Substitutions in a nanobody against bleomycin resistance protein

The target was the bleomycin resistance protein from Actinomycetes.

Target sequence: MAGRLANRPSITPIFPVHDMPAVRDFWTRAGLRVEEYSPEYAFVMFGDAEVLHLDLAPGLEPERNAAACYIHIADPREWHRRWKEQGLPVSDVVVEPWGMVEFSVRDPSGNLIRMGRND

Starting nanobody, numbered sequentially along the chain: QVQLQESGGGLVQAGGSLRLSCAASGSDFSIARMGWYRQAPGKEREFVATITAIGVTYYADSVKGRFTISRDNAKNTVYLQMNSLKPEDTAVYYCAVRYSPPNRYSPELDYWGQGTQVTVSS

All structures and changes in binding described here came from prediction, not measurement.

1. The first variant carried N103S in CDR3 of the binder, where N103 only grazed target F43, E50 and H53. With serine swapped in, the nanobody ended up a weaker predicted binder than the starting design. It could not be placed reliably on the target. Serine is polar like asparagine but shorter, and such faint original contacts did not explain the loss.

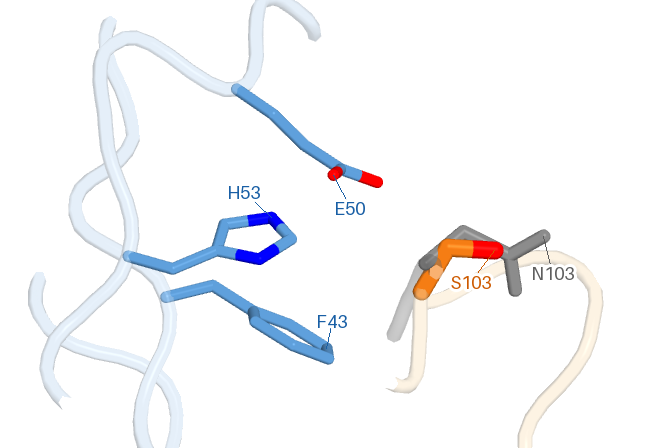
N103S near target F43, E50 and H53, with the old side chain in gray, the new one in orange and target residues in blue. In every panel, a dashed line is a polar contact in that particular model; the description keeps to bonds found in a majority of the models.

2. Y58Q/P107N altered two binder loops. Y58 in CDR2 rested against target G59 and L60, while the backbone of P107 in CDR3 hydrogen-bonded to target Y37. The pair seemed to hurt predicted binding, and the position of the variant was uncertain. Glutamine gave up a flat aromatic surface, and asparagine released the backbone constraint of proline. Either could have been responsible.

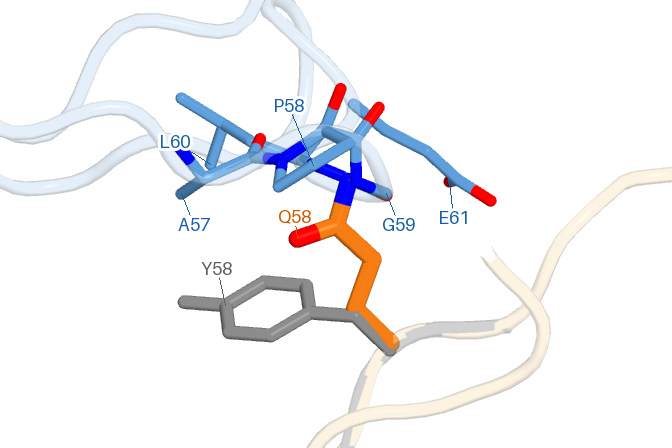
Y58Q with target A57, P58, G59, L60 and E61.

3. S100N/P101F changed neighboring CDR3 residues. Binder S100 lay against target Y41 and hydrogen-bonded to D55, and binder P101 nestled against target Y37 and Y41. Judged against the starting design, the pair conferred diminished predicted binding. No dependable model of the complex emerged. Phenylalanine may have been too bulky for the space proline filled, but its effect could not be separated from that of asparagine.

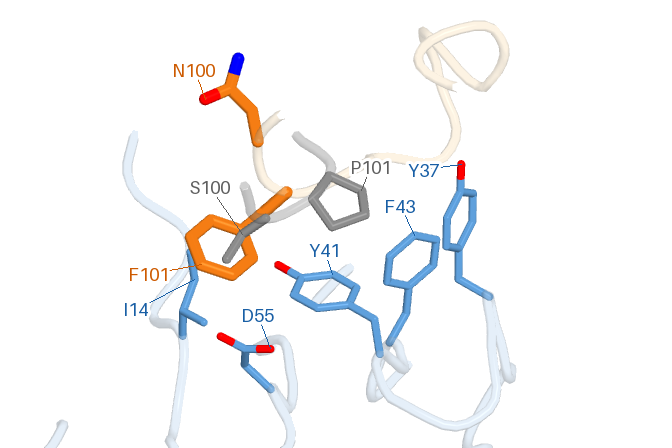
S100N/P101F with target I14, Y37, Y41, F43 and D55.

4. R104Y replaced a CDR3 arginine that formed a salt bridge with target E35 and leaned on target F43 and M45. If this substitution was made, binding was predicted to be poorer. The binding arrangement was left unresolved. Arginine offers both a charged tip and a long nonpolar stem, and tyrosine, although able to meet a hydrophobic surface, presumably could not replace the charge pairing.

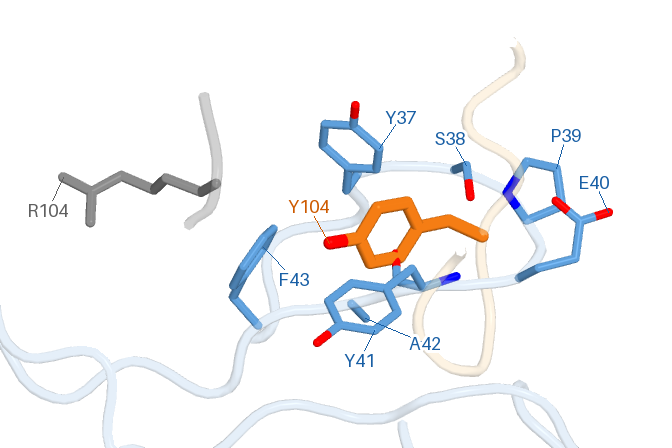
R104Y with target residues including Y37, E40, Y41 and F43.

5. Y58F/R104I removed the hydroxyl from binder Y58, beside target G59 and L60, and replaced the arginine that reached target E35, F43 and M45. As long as both were included, the binder was expected to underperform the starting design. Its placement was again unreliable. Isoleucine, like tyrosine, could form no salt bridge, which may have been enough to explain the result. The effect of F58 alone remained unknown.

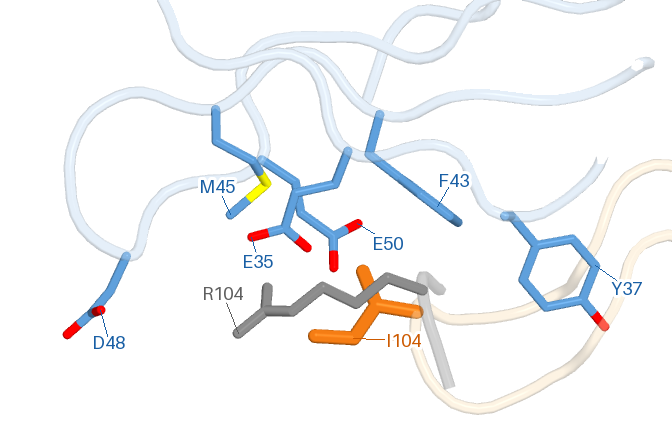
R104I with target E35, Y37, F43, M45, D48 and E50.

6. Y58H/R104Y revisited the same binder positions, the tyrosine against target G59 and L60 and the arginine paired with target E35. Swapping in these residues gave a weaker predicted binder, with no trustworthy orientation on the target. R104Y had already been unfavorable alone, so the variant said little about the smaller, more polar histidine ring.

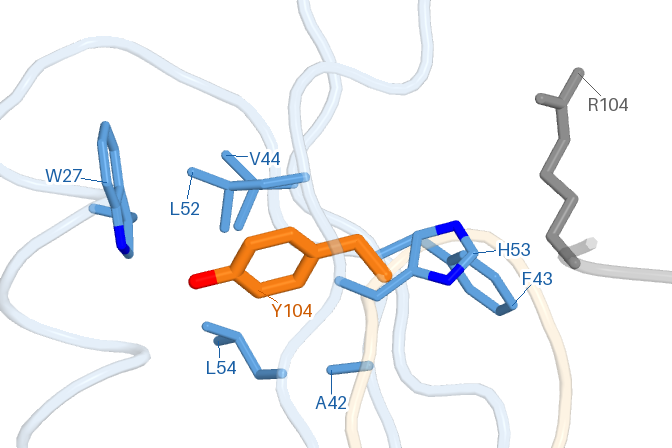
R104Y with target residues including F43, V44, L52 and H53.

7. Y58W, made alone, enlarged the CDR2 ring that lay against target G59 and L60. It seemed to help predicted binding greatly, and the variant became the best design so far. W58 settled against target A57 and P58, while binder V56 took up contact with G59 and L60 and binder R33 gained a salt bridge to target E40. A likely repulsion between binder D110 and target E40 disappeared, as did the contact of binder F47 with target P58 and the salt bridge from binder K64 to target E61. The broad indole probably suited this loop, whose small residues and proline present a shallow surface, although the wider rearrangement may also have contributed.

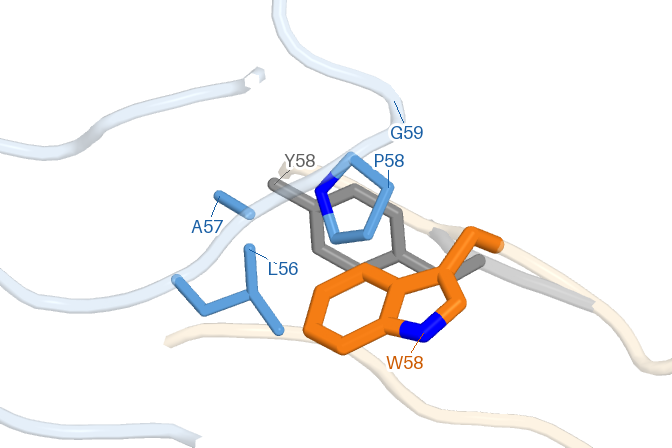
Y58W with target L56, A57, P58 and G59.

8. W58M exchanged the binder tryptophan lying over target A57 and P58 for a flexible hydrophobic chain. Judged against the best design so far, it conferred greatly diminished predicted binding. The complex could no longer be modelled with confidence. Hydrophobicity alone was apparently insufficient, and the breadth and rigidity of the ring probably mattered.

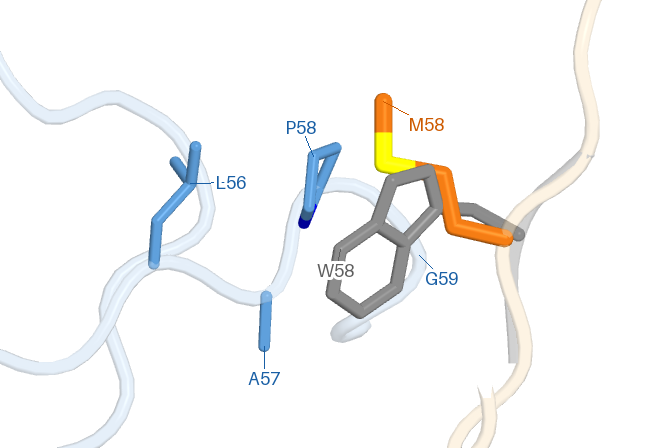
W58M with target L56, A57, P58 and G59.

9. S100G removed the small CDR3 side chain that, in the Y58W design, sat against target Y41. With this substitution, predicted binding was far poorer, and no convincing placement was found. Glycine may have left a gap beside the tyrosine, loosened the binder loop, or both.

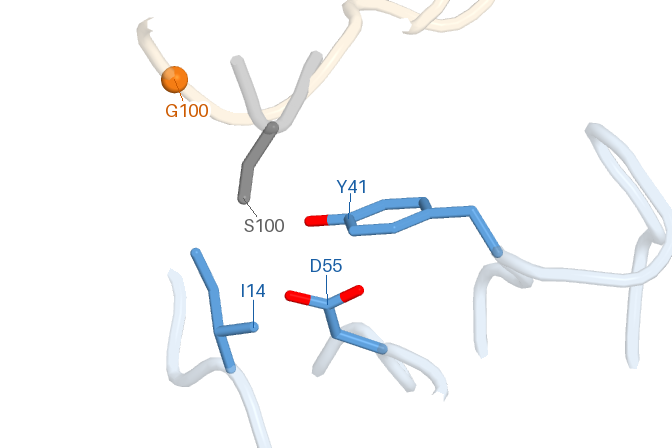
S100G with target I14, Y41 and D55.

10. R33A/I54K altered CDR1 and CDR2. Binder R33 formed salt bridges with target E40 and D55 and hydrogen-bonded to the backbone of L56, whereas binder I54 only brushed target P16. With both included, the binder was expected to fall far short of the best design so far. Its position on the target became uncertain. Loss of the arginine's polar network was the more obvious explanation, but a lysine charge near the nonpolar proline could also have been costly.

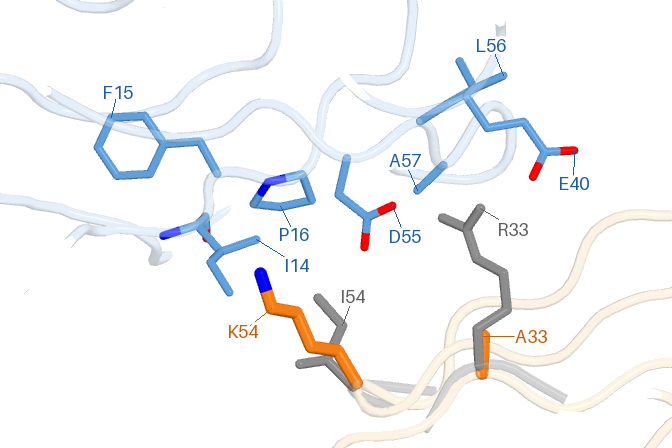
R33A/I54K with target residues including P16, E40, D55 and L56.

11. V56I/S100Q lengthened two binder side chains. V56 in CDR2 contacted target A57, G59 and L60, and S100 in CDR3 contacted target Y41. With these swapped in, the nanobody ended up a stronger predicted binder, and both were carried forward alongside W58. I56 retained G59 and L60 but not A57. Q100 lay against target I14 as well as Y41 and hydrogen-bonded to D55, while binder P101 lost contact with target F43. Glutamine's reach and amide tip plausibly suited this partly nonpolar, partly acidic site, but neither substitution was tested alone.

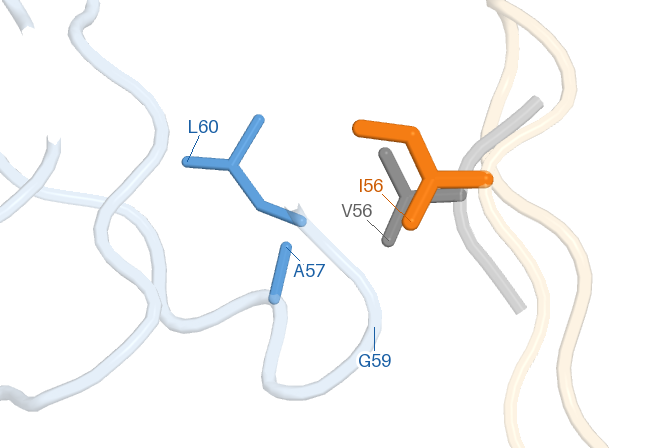
V56I with target A57, G59 and L60.

12. W58R put a charged residue in place of the binder tryptophan, which now covered target A57, P58 and G59. It seemed to hurt predicted binding severely. R58 kept only the contact with P58. Elsewhere, binder R98 lost its salt bridge to target D55, and new contacts, including a salt bridge from binder R104 to target D48, did not compensate. As with methionine, a slender chain probably could not cover the loop as the indole had.

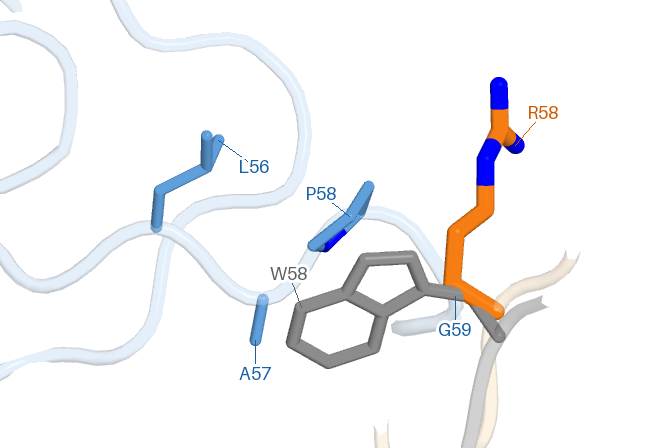
W58R with target L56, A57, P58 and G59.

13. S106M changed a CDR3 residue whose backbone hydrogen-bonded to target Y37. Judged against the best design so far, it conferred diminished predicted binding. M106 merely skimmed Y37, and the backbone hydrogen bonds from binder positions 106 and 107 were both lost. Binder R98 also lost its salt bridge to target D55, binder Q100 left target I14, and binder E108 approached the like charge of target E40. The larger side chain probably displaced the loop, showing how a substitution can disturb contacts made through the backbone.

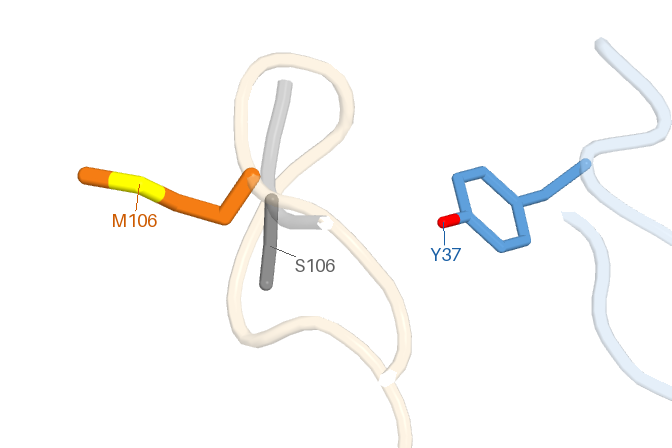
S106M with target Y37.

14. N103Y introduced a ring where the binder asparagine lay at the fringe of target Y37, F43, E50 and H53. If it was made, binding was predicted to be poorer. Y103 made only glancing contact with Y37, F43 and E50, although binder P101 regained target F43 and binder R104 paired with target D48. These contacts did not account for the decline. Since both a smaller and a larger replacement were unfavorable, asparagine may have helped to shape the loop.

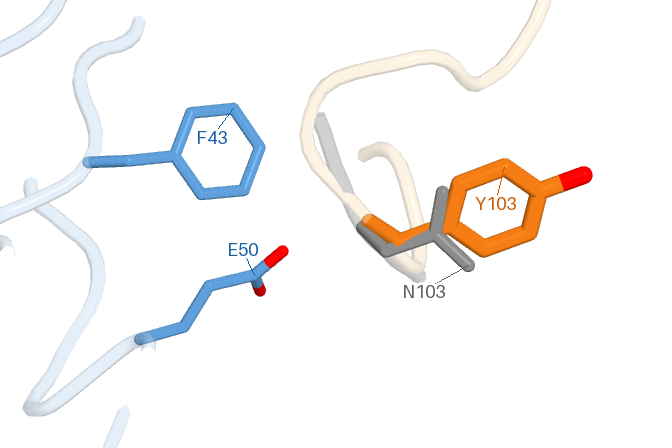
N103Y with target F43 and E50.

15. T57I changed the CDR2 residue between binder I56 and W58, a threonine in marginal contact with target G59. With isoleucine included, the binder was expected to outperform the best design so far, and the substitution was kept. I57 was just as peripheral, but its neighbor I56 gained contact with target A57. The benefit may have been indirect, through the positioning of CDR2, and the contacts gave no firmer explanation.

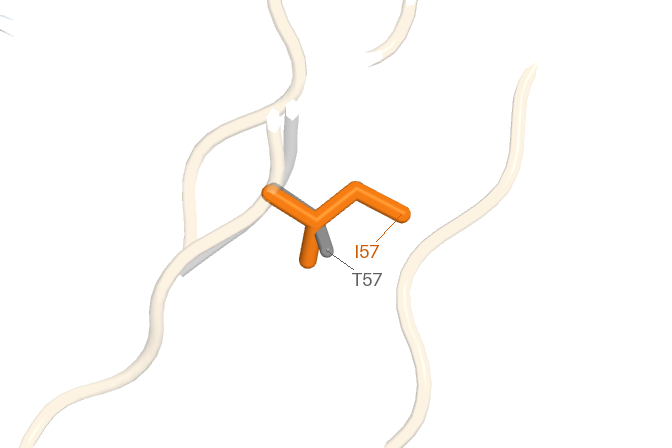
T57I, with no target residue close enough to be drawn.

The best design overall carried V56I/T57I/Y58W/S100Q. It was predicted to bind far better than the starting nanobody, and its interface was modelled with confidence.

Final sequence: QVQLQESGGGLVQAGGSLRLSCAASGSDFSIARMGWYRQAPGKEREFVATITAIGIIWYADSVKGRFTISRDNAKNTVYLQMNSLKPEDTAVYYCAVRYQPPNRYSPELDYWGQGTQVTVSS

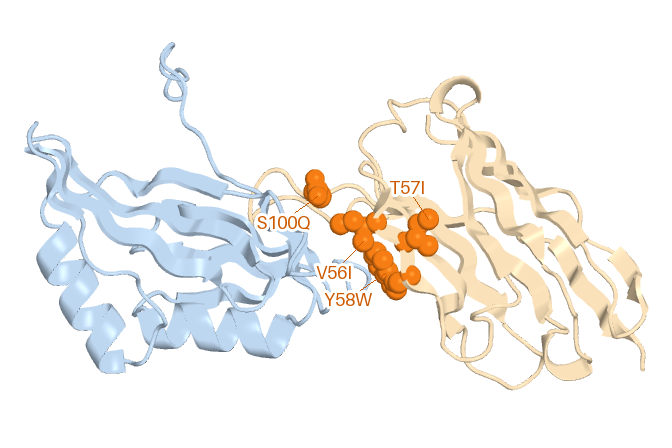
The final complex, with the target in pale blue, the binder in pale orange and the side chains that differ from the start as orange spheres.

Against this target, the predictions favored broad nonpolar coverage of the loop from A57 to L60. Tryptophan at binder position 58 gave the clearest gain, with isoleucine at 56 sharing the surface and isoleucine at 57 perhaps supporting it. The target's acidic residues were met by binder arginines: in the final model, R33 paired with D55, R98 with E40, and R104 with E35 and E50 while also lying against F43 and M45. Binder Q100, favored together with I56, spanned target I14, Y41 and D55. Binder P101 fitted against target Y37, Y41 and F43, and the backbone of binder residues 106 to 108 hydrogen-bonded to Y37.

The predictions disfavored methionine or arginine at binder position 58, glycine at 100, a bulky methionine at 106, and serine or tyrosine in place of N103. They also argued for keeping the positive charge at 104 and, less directly because the substitutions came in pairs, for keeping R33 and the prolines at 101 and 107.